# Mutating a minibinder against a Bacillota HotDog domain

The target was a HotDog ACOT-type domain-containing protein from Bacillota, possibly a single domain of it, and the binder was an 89-residue minibinder.

Target sequence: MNRISNNKFEKKITENMLNYYDLLHGGEAFKIMDATAGYISREFVNGKTVTKAAKEVVYHNSSYLGETVVSQGEIVKVGRTSMEVYVENRIRERDNILITSATFVMVSVDNDFRPKEIKKRSKVN

Starting design: DDDIRMYQTIPAPGSDITEEELEEFQEELEEKAEYYMERLREASEEERKEIAEEFEEWLKEFLEESGGNIIILVKLRVGGKVLVDIYMN

In silico complex, binder last:
């Protein structure tokens, strides 16, 4: 699922993101993926979204201080108020090796954080 | 400065489309979306609406050719302005 998209984000691994073994902390890798899913879902619905769940979170490889995480996602399912965004993190410096992946369930919400319908549309400008 | 290109095919509810068939539709959508993105990026403001409408018409034909088996979503933003914003089946 390596599709071309401007929805790719880069994050350089800094010292405060490392675990005890000087590897990228699993929580930091997850945070990067959640942020990617958040951006993509908000752009899709033209509004607010919240993370409801993360499915099939897999830590494939470690990564190290100074490496660049490239996070990229795509929408793989759309329901009435929710969508699923598949996200991969890869390392630029090591030939885009896959380090983490997950599928995020994102919910479109209103200003009171209540689920909001994702409506069909066809607009050109 | 802020360009966005989002284009996805998703199985329609109740569709028996295979993963292989869906990927073929996705590849075709990607090729066309990139072609139109490039045209939109190079066009004058006056020309952009007509180009976007041309793409929308192609997308409607593309959906018909799928036999109702896919949902499409497309968002193309050039220089911070959204020129195409489509979620249809």
């Amino acid at each position: 699922m390596n599709r071309i998209s401007n929805n790719k984000f880069e994050k350089k691994i800094t010292e405060n993101m490392l675990n005890y073994y000087d590897l990228l902390h699993g929580g930091e890798a997850f945070k990067i993926m959640d942020a990617t899913a958040g951006y993509i879902s908000r752009e899709f619905v033209n509004g607010k979204t919240v993370t409801k769940a993360a499915k099939e979170v897999v830590y494939h490889n470690s990564s190290y201080l100074g490496e660049t995480v490239v996070s990229q996602g795509e929408i793989v399912k759309v329901g009435r108020t929710s969508m699923e965004v598949y996200v991969e993190n890869r390392i630029r410096e090591r030939d885009n090796i896959l380090i983490t992946s997950a599928t995020f369930v994102m919910v479109s919400v209103d200003n009171d954080f209540r689920p909001k319908e994702i409506k069909k549309r066809s607009k050109v400008n | 400065d802020d360009d966005i290109r989002m284009y996805q095919t998703i199985p329609a509810p109740g569709s028996d489309i295979t993963e292989e068939e869906l990927e073929e539709f996705q590849e075709e959508l990607e090729e066309k979306a990139e072609y139109y993105m490039e045209r939109l990026r190079e066009a004058s403001e006056e020309e952009r609406k007509e180009i976007a409408e041309e793409f929308e018409e192609w997308l409607k034909e593309f959906l018909e050719e799928s036999g109702g088996n896919i949902i499409i979503l497309v968002k193309l933003r050039v220089g911070g302005k959204v020129l195409v914003d489509i979620y249809m089946n």

All structures and mutation effects were computed, with outcomes judged from interface scores, and none was measured in an experiment.

The starting design paired its third strand with the target's C-terminal strand, through backbone hydrogen bonds from binder Leu83, Asp85 and Tyr87 to target Asn125, Lys123 and Arg121, respectively. The binder's first two strands faced the target helix bearing Tyr39, Glu43 and Phe44, along with the target strand running from Ile75 to Val78. Its second helix rested on target Val124 and Asn125, and its first helix reached target Arg3.

Each step mutated the working design, meaning the best one so far, and was compared with it. All mutations were in the binder.

## 1. Met6→Ile, Gln26→Glu and Asp85→Asn

This triple mutant was far inferior by the score and was dropped. No reliable complex was predicted. Met6, in the first strand, had only brushed the target, and Gln26, in the first helix, had leaned on target Arg3. Asp85 had hydrogen-bonded to target Asn46 and formed a salt bridge with target Arg121. Asparagine cannot form that bridge, a plausible cause, though not one isolated here.

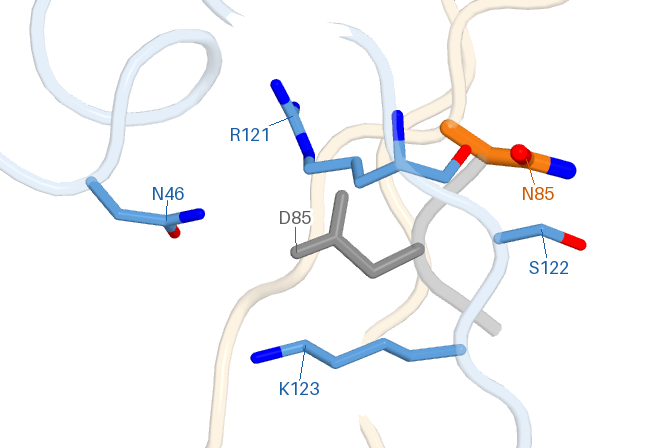
Asp85→Asn, laid onto the earlier pose near target Asn46, Arg121 and Lys123, with the old side chain gray, the new one orange and target residues blue. Dashes in these pictures mark polar contacts in a single prediction; only those that persist from model to model count as bonds in the text.

## 2. Met6→Arg, Arg41→Lys and Asp85→Asn

By the score, this combination was far inferior to the starting design. Its placement on the target was uncertain. Arg41, in the first helix, had made no lasting contact, while arginine at position 6 introduced a charge near target Phe44. The recurrence of Asp85→Asn cast suspicion on the lost acid, but Met6 had also changed both times.

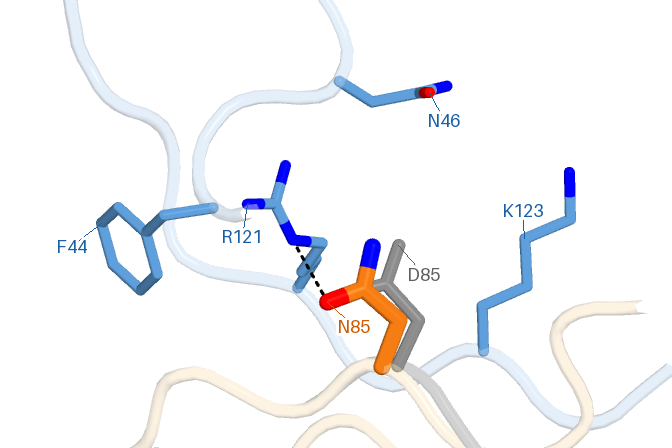
Asp85→Asn beside target Phe44, Asn46, Arg121 and Lys123.

## 3. Tyr7→Phe, Glu53→Asp and Asp85→Arg

These mutations proved far inferior by the score and were discarded. Again no dependable pose emerged. Tyr7 in the first strand and Glu53 in the second helix had merely grazed target Ile4 and Val124, respectively. The charge reversal at position 85 seemed the likeliest cause, since it would set one arginine against another, target Arg121.

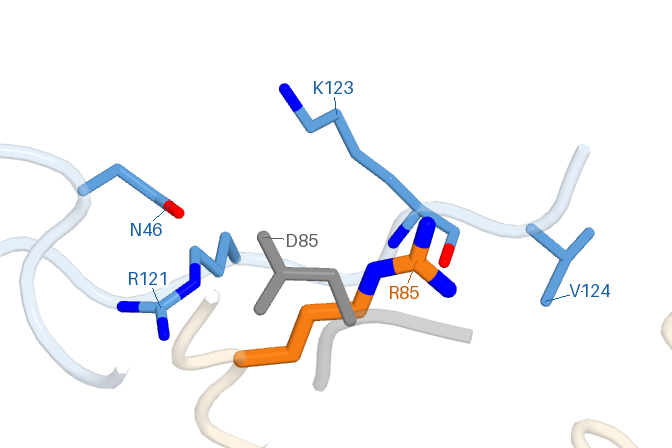
Asp85→Arg, overlaid on the earlier pose by target Asn46, Arg121 and Lys123.

## 4. Ile10→Asp

On its own, Ile10→Asp was far inferior by the score and was not kept. The first-strand isoleucine had packed against target Val76 and Lys77, whereas aspartate kept only a faint contact with Val76. Despite the nearby lysine, no salt bridge appeared, suggesting that this patch favored nonpolar bulk over a short acid.

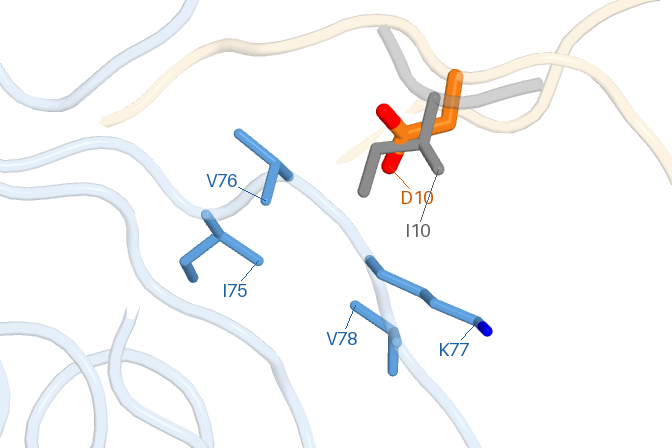
Ile10→Asp against target Ile75, Val76, Lys77 and Val78.

## 5. Lys75→Glu and Leu83→Ala

The score rated this pair far inferior, and the working design stood. The variant could not be placed with confidence. Lys75, in the binder's second strand, had hydrogen-bonded to target Asn46 and the backbone of target Glu43. Glutamate might have suited nearby target Arg121, but it could not donate those bonds and would face another acid in Glu43. Leu83 had bonded through its backbone, though trimming its side chain may also have mattered.

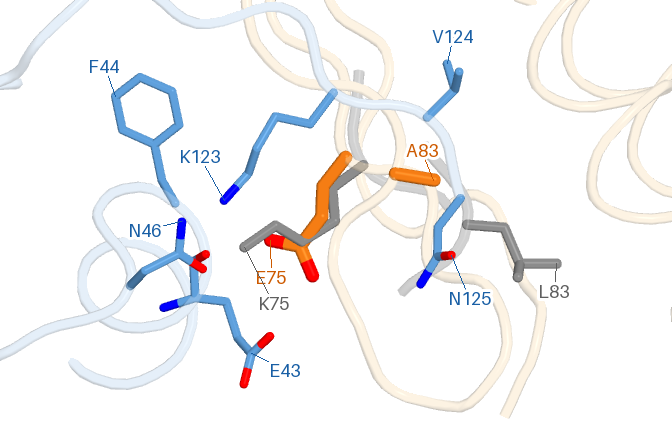
Lys75→Glu and Leu83→Ala, laid onto the earlier pose near target Glu43, Asn46, Val124 and Asn125.

## 6. Leu73→Met and Leu83→Asn

This variant was far inferior by the score and was set aside. It yielded no convincing pose. Leu73, in the second strand, had packed on target Phe44 and Ile75, and flexible methionine may have fitted there less well. Polar asparagine at position 83 could instead have unsettled the strand that paired with target Asn125. The two effects could not be separated.

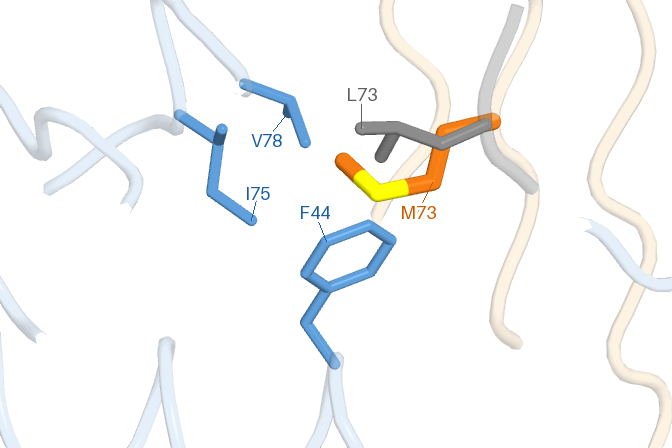
Leu73→Met, overlaid on the earlier pose beside target Phe44, Ile75 and Val78.

## 7. Glu56→Leu

Glu56→Leu was superior by the score and became the working design. In the second helix, glutamate had hydrogen-bonded to target Ser122 and packed on target Val124. Leucine gave up the bond but kept the packing, and binder Ile10 gained contact with target Ile75. A nonpolar neighbor for the valine was apparently worth more than the hydrogen bond.

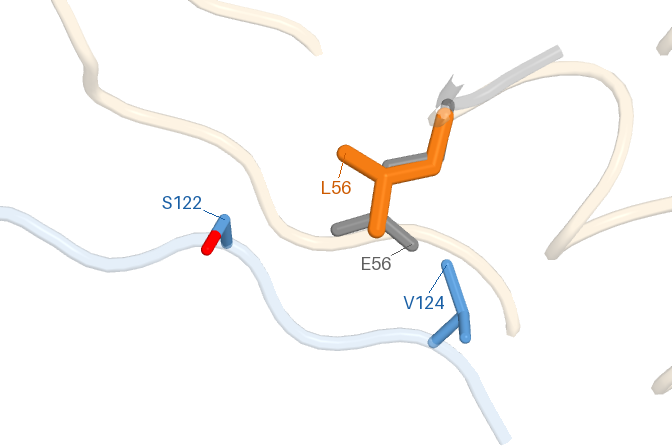
Glu56→Leu next to target Ser122 and Val124.

## 8. Ile86→Val

This mutation was about level with the working design by the score and was not adopted. Ile86, in the third strand, had packed on target Ser122, and the shorter valine only skimmed Ser122 and Arg121. Both side chains are β-branched and suit a strand, so the extra carbon seemed to matter little.

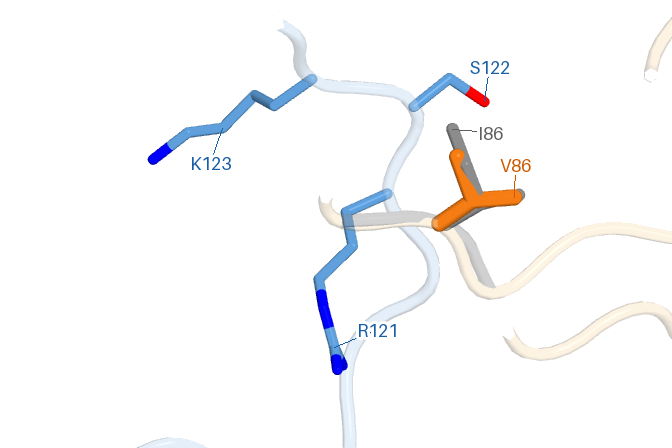
Ile86→Val alongside target Arg121, Ser122 and Lys123.

## 9. Glu30→Leu and Ile86→Lys

Together these were far inferior by the score, and neither was retained. Position 30, in the first helix, had no stable contact in the working design, but as leucine it packed on target Ile4. Lys86 kept the packing on target Ser122 and added a hydrogen bond to it. Elsewhere, binder Asp85 gained packing on target Lys123, and binder Lys49 left target Asn125. These contacts explained little, although another positive charge beside so basic a target strand may have been costly.

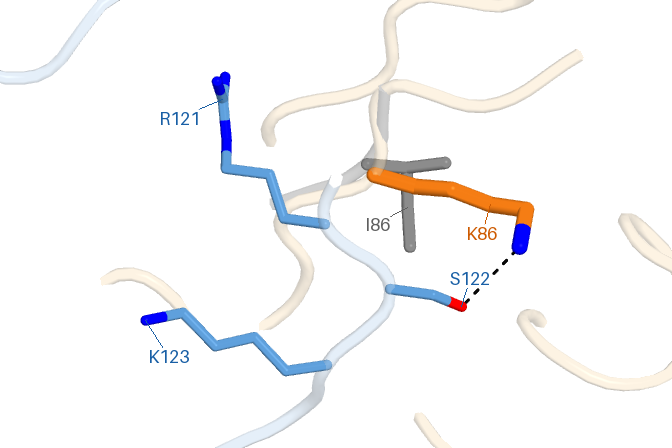
Ile86→Lys by target Arg121, Ser122 and Lys123.

## 10. Met88→Asp and Asn89→Gln

Mutating the binder's last two residues gave a design far inferior by the score, which was dropped. Position 88 stayed in slight contact with target Lys120 and Arg121 while losing its light touch on Ser122, and position 89 still just reached Lys120. Such small shifts did not account for the result.

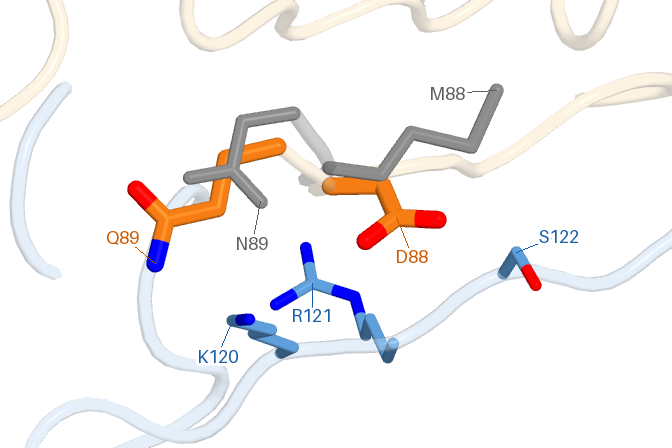
Met88→Asp and Asn89→Gln near target Lys120, Arg121 and Ser122.

## 11. Glu30→Leu and Ala52→Lys

By the score this pair was inferior, so the working design remained. Leu30 now lay against target Asn2. Lys52, in the second helix, kept alanine's packing on target Val124 and also reached Asn125, hydrogen-bonding to its backbone. Binder Arg77 gained a bond to target Tyr39, but binder Lys49 and Tyr87 lost packing on target Asn125 and Arg121, respectively. The long lysine may have displaced existing contacts, though Leu30 could also have been responsible.

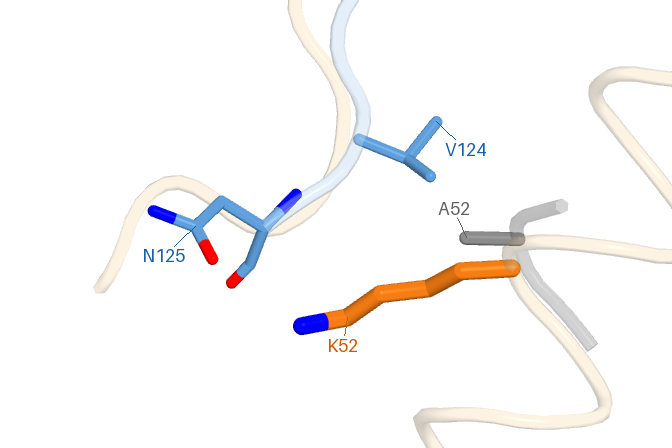
Ala52→Lys beside target Val124 and Asn125.

## 12. Glu23→Asp, Arg77→Gln and Ile86→Arg

This set came out far inferior by the score and was rejected. No trustworthy complex was modelled. Glu23, in the first helix, had only brushed the target's N-terminus. Glutamine at position 77, in the second strand, removed the salt bridge to target Glu43, while Arg86 replaced a nonpolar contact on target Ser122 with a positive charge. Either could have hurt.

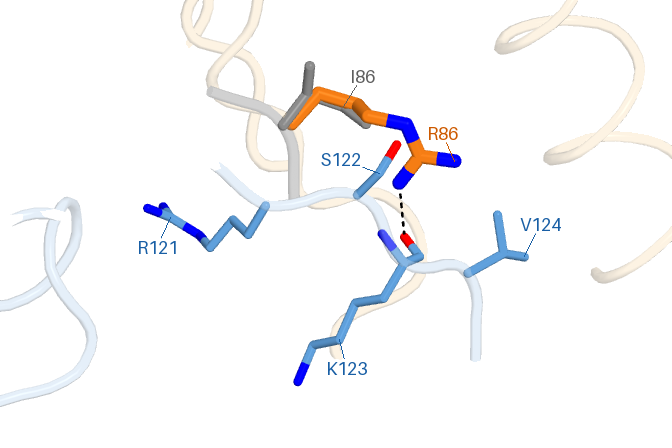
Ile86→Arg near target Arg121, Ser122, Lys123 and Val124.

## 13. Asp85→Gln

The single mutation Asp85→Gln was far inferior by the score and was not kept. With no other change, the predicted pose became unreliable. Glutamine can still hydrogen-bond, but it is longer and uncharged. Together with the asparagine and arginine variants, this suggested that the spot between target Asn46 and Arg121 needed a short, negatively charged side chain.

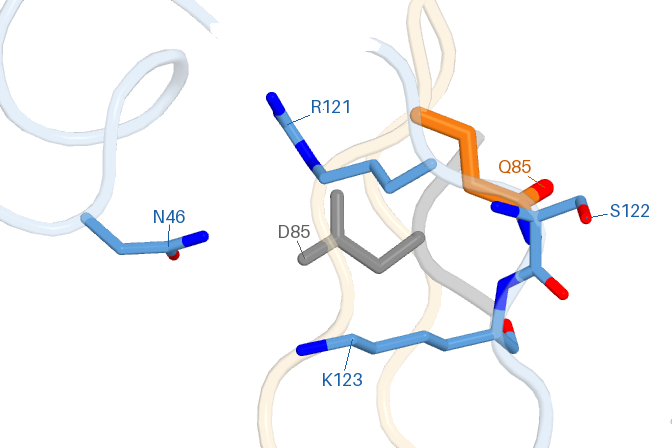
Asp85→Gln, laid onto the earlier pose by target Asn46, Arg121 and Lys123.

## 14. Asp1→Ser, Ile4→Leu and Ile86→Val

This combination was superior by the score, and all three mutations entered the working design. Position 1 stayed clear of the target. In the first strand, Leu4 packed on target Glu43, which isoleucine had only grazed in the preceding design, while Val86 again eased off target Ser122. Binder Lys75 gained a salt bridge with Glu43 and no longer lay close to the like-charged target Arg121. Binder Leu56 picked up Ser122, and binder Ile10 lost packing on target Val76. Since Ile86→Val alone had been neutral, the gain probably involved the N-terminal pair.

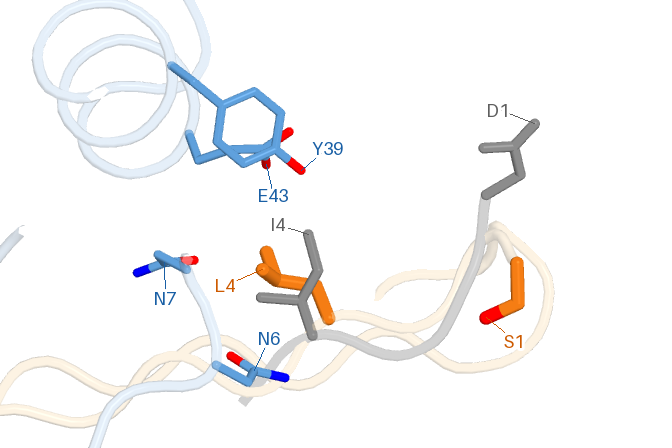
Ile4→Leu and Asp1→Ser, shown with target Asn6, Asn7, Tyr39 and Glu43.

## 15. Ile71→Leu and Leu73→Ile

The score found this double swap superior, and it was carried forward. In the second strand, Leu71 came lightly against target Lys120, where isoleucine had made no lasting contact, and Ile73 kept the packing on target Phe44 and Ile75. Binder Leu56 lost target Ser122, and binder Asn89 lost a hydrogen bond to Lys120. The contacts did not explain the gain; a subtly better nonpolar fit was one possibility.

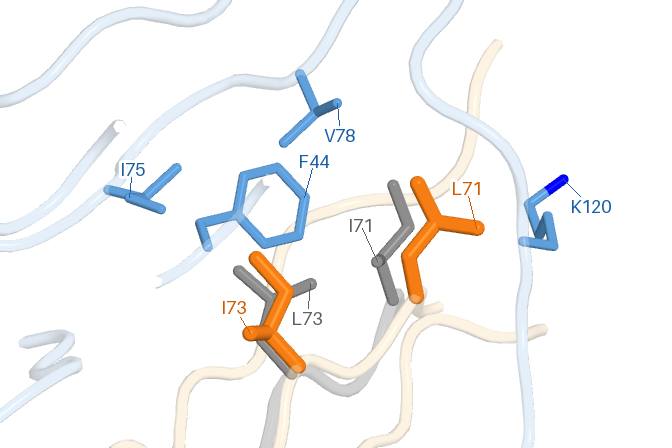
Leu73→Ile and Ile71→Leu near target Phe44, Ile75, Val78 and Lys120.

## 16. Leu83→Pro and Tyr87→His

These third-strand mutations were inferior by the score and were not adopted. Both positions kept their backbone bonds to the target. Tyr87 had packed on target Phe44, Val78 and the stretch from Ile118 to Arg121. Histidine hydrogen-bonded to the Lys119 backbone but lost packing on Val78, Ile118 and Lys119, although binder Leu71 now reached Val78. The smaller, more polar ring probably filled the pocket less well, and proline may also have strained the strand.

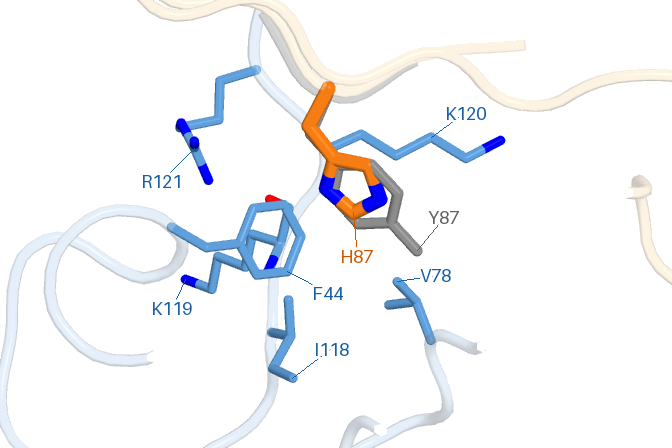
Tyr87→His among target Phe44, Val78, Ile118, Lys119, Lys120 and Arg121.

## The final design

The best design came from step 15 and carried Asp1→Ser, Ile4→Leu, Glu56→Leu, Ile71→Leu, Leu73→Ile and Ile86→Val. It was far superior to the start by the score, and its interface was predicted with confidence.

Final sequence: SDDLRMYQTIPAPGSDITEEELEEFQEELEEKAEYYMERLREASEEERKEIAEEFLEWLKEFLEESGGNILIIVKLRVGGKVLVDVYMN

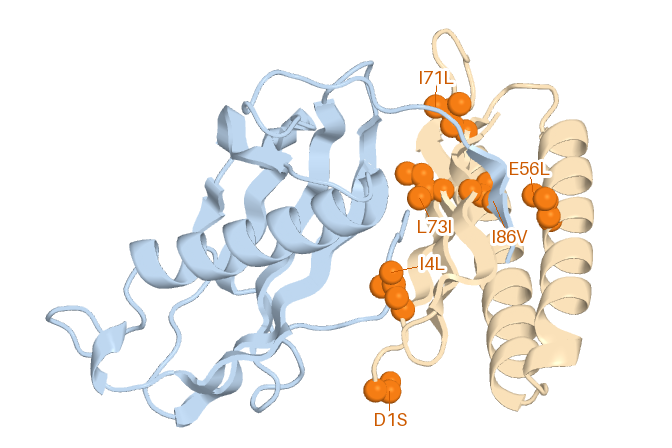
The whole final complex, with the target pale blue, the binder pale orange and side chains that differ from the start as orange spheres.

## What the predictions favored for this target

The predictions favored a binder strand paired with target Arg121 to Asn125 through binder positions 83, 85 and 87. Position 85 needed its aspartate, facing target Asn46 and Arg121. Position 87 appeared to suit a large aromatic ring reaching target Phe44, Val78 and Ile118, and basic binder residues at 75 and 77 complemented target Glu43.

Around these, the models preferred nonpolar packing: binder Leu56 on target Val124, binder Ile10 on target Ile75, and binder Ile73 on target Phe44 and Ile75. Leucines at binder positions 4 and 71 were part of superior combinations, and position 86 accepted isoleucine or valine.

The clearest things to avoid were replacing binder Asp85 and putting aspartate at position 10. Less certainly, because they came with other mutations, the predictions disfavored removing the positive charge at 75 or 77, adding one at 52 or 86, replacing Leu83, shrinking Tyr87 and altering the last two residues. Extra hydrogen bonds did not ensure a better score, while trading one for a nonpolar side chain at position 56 improved it.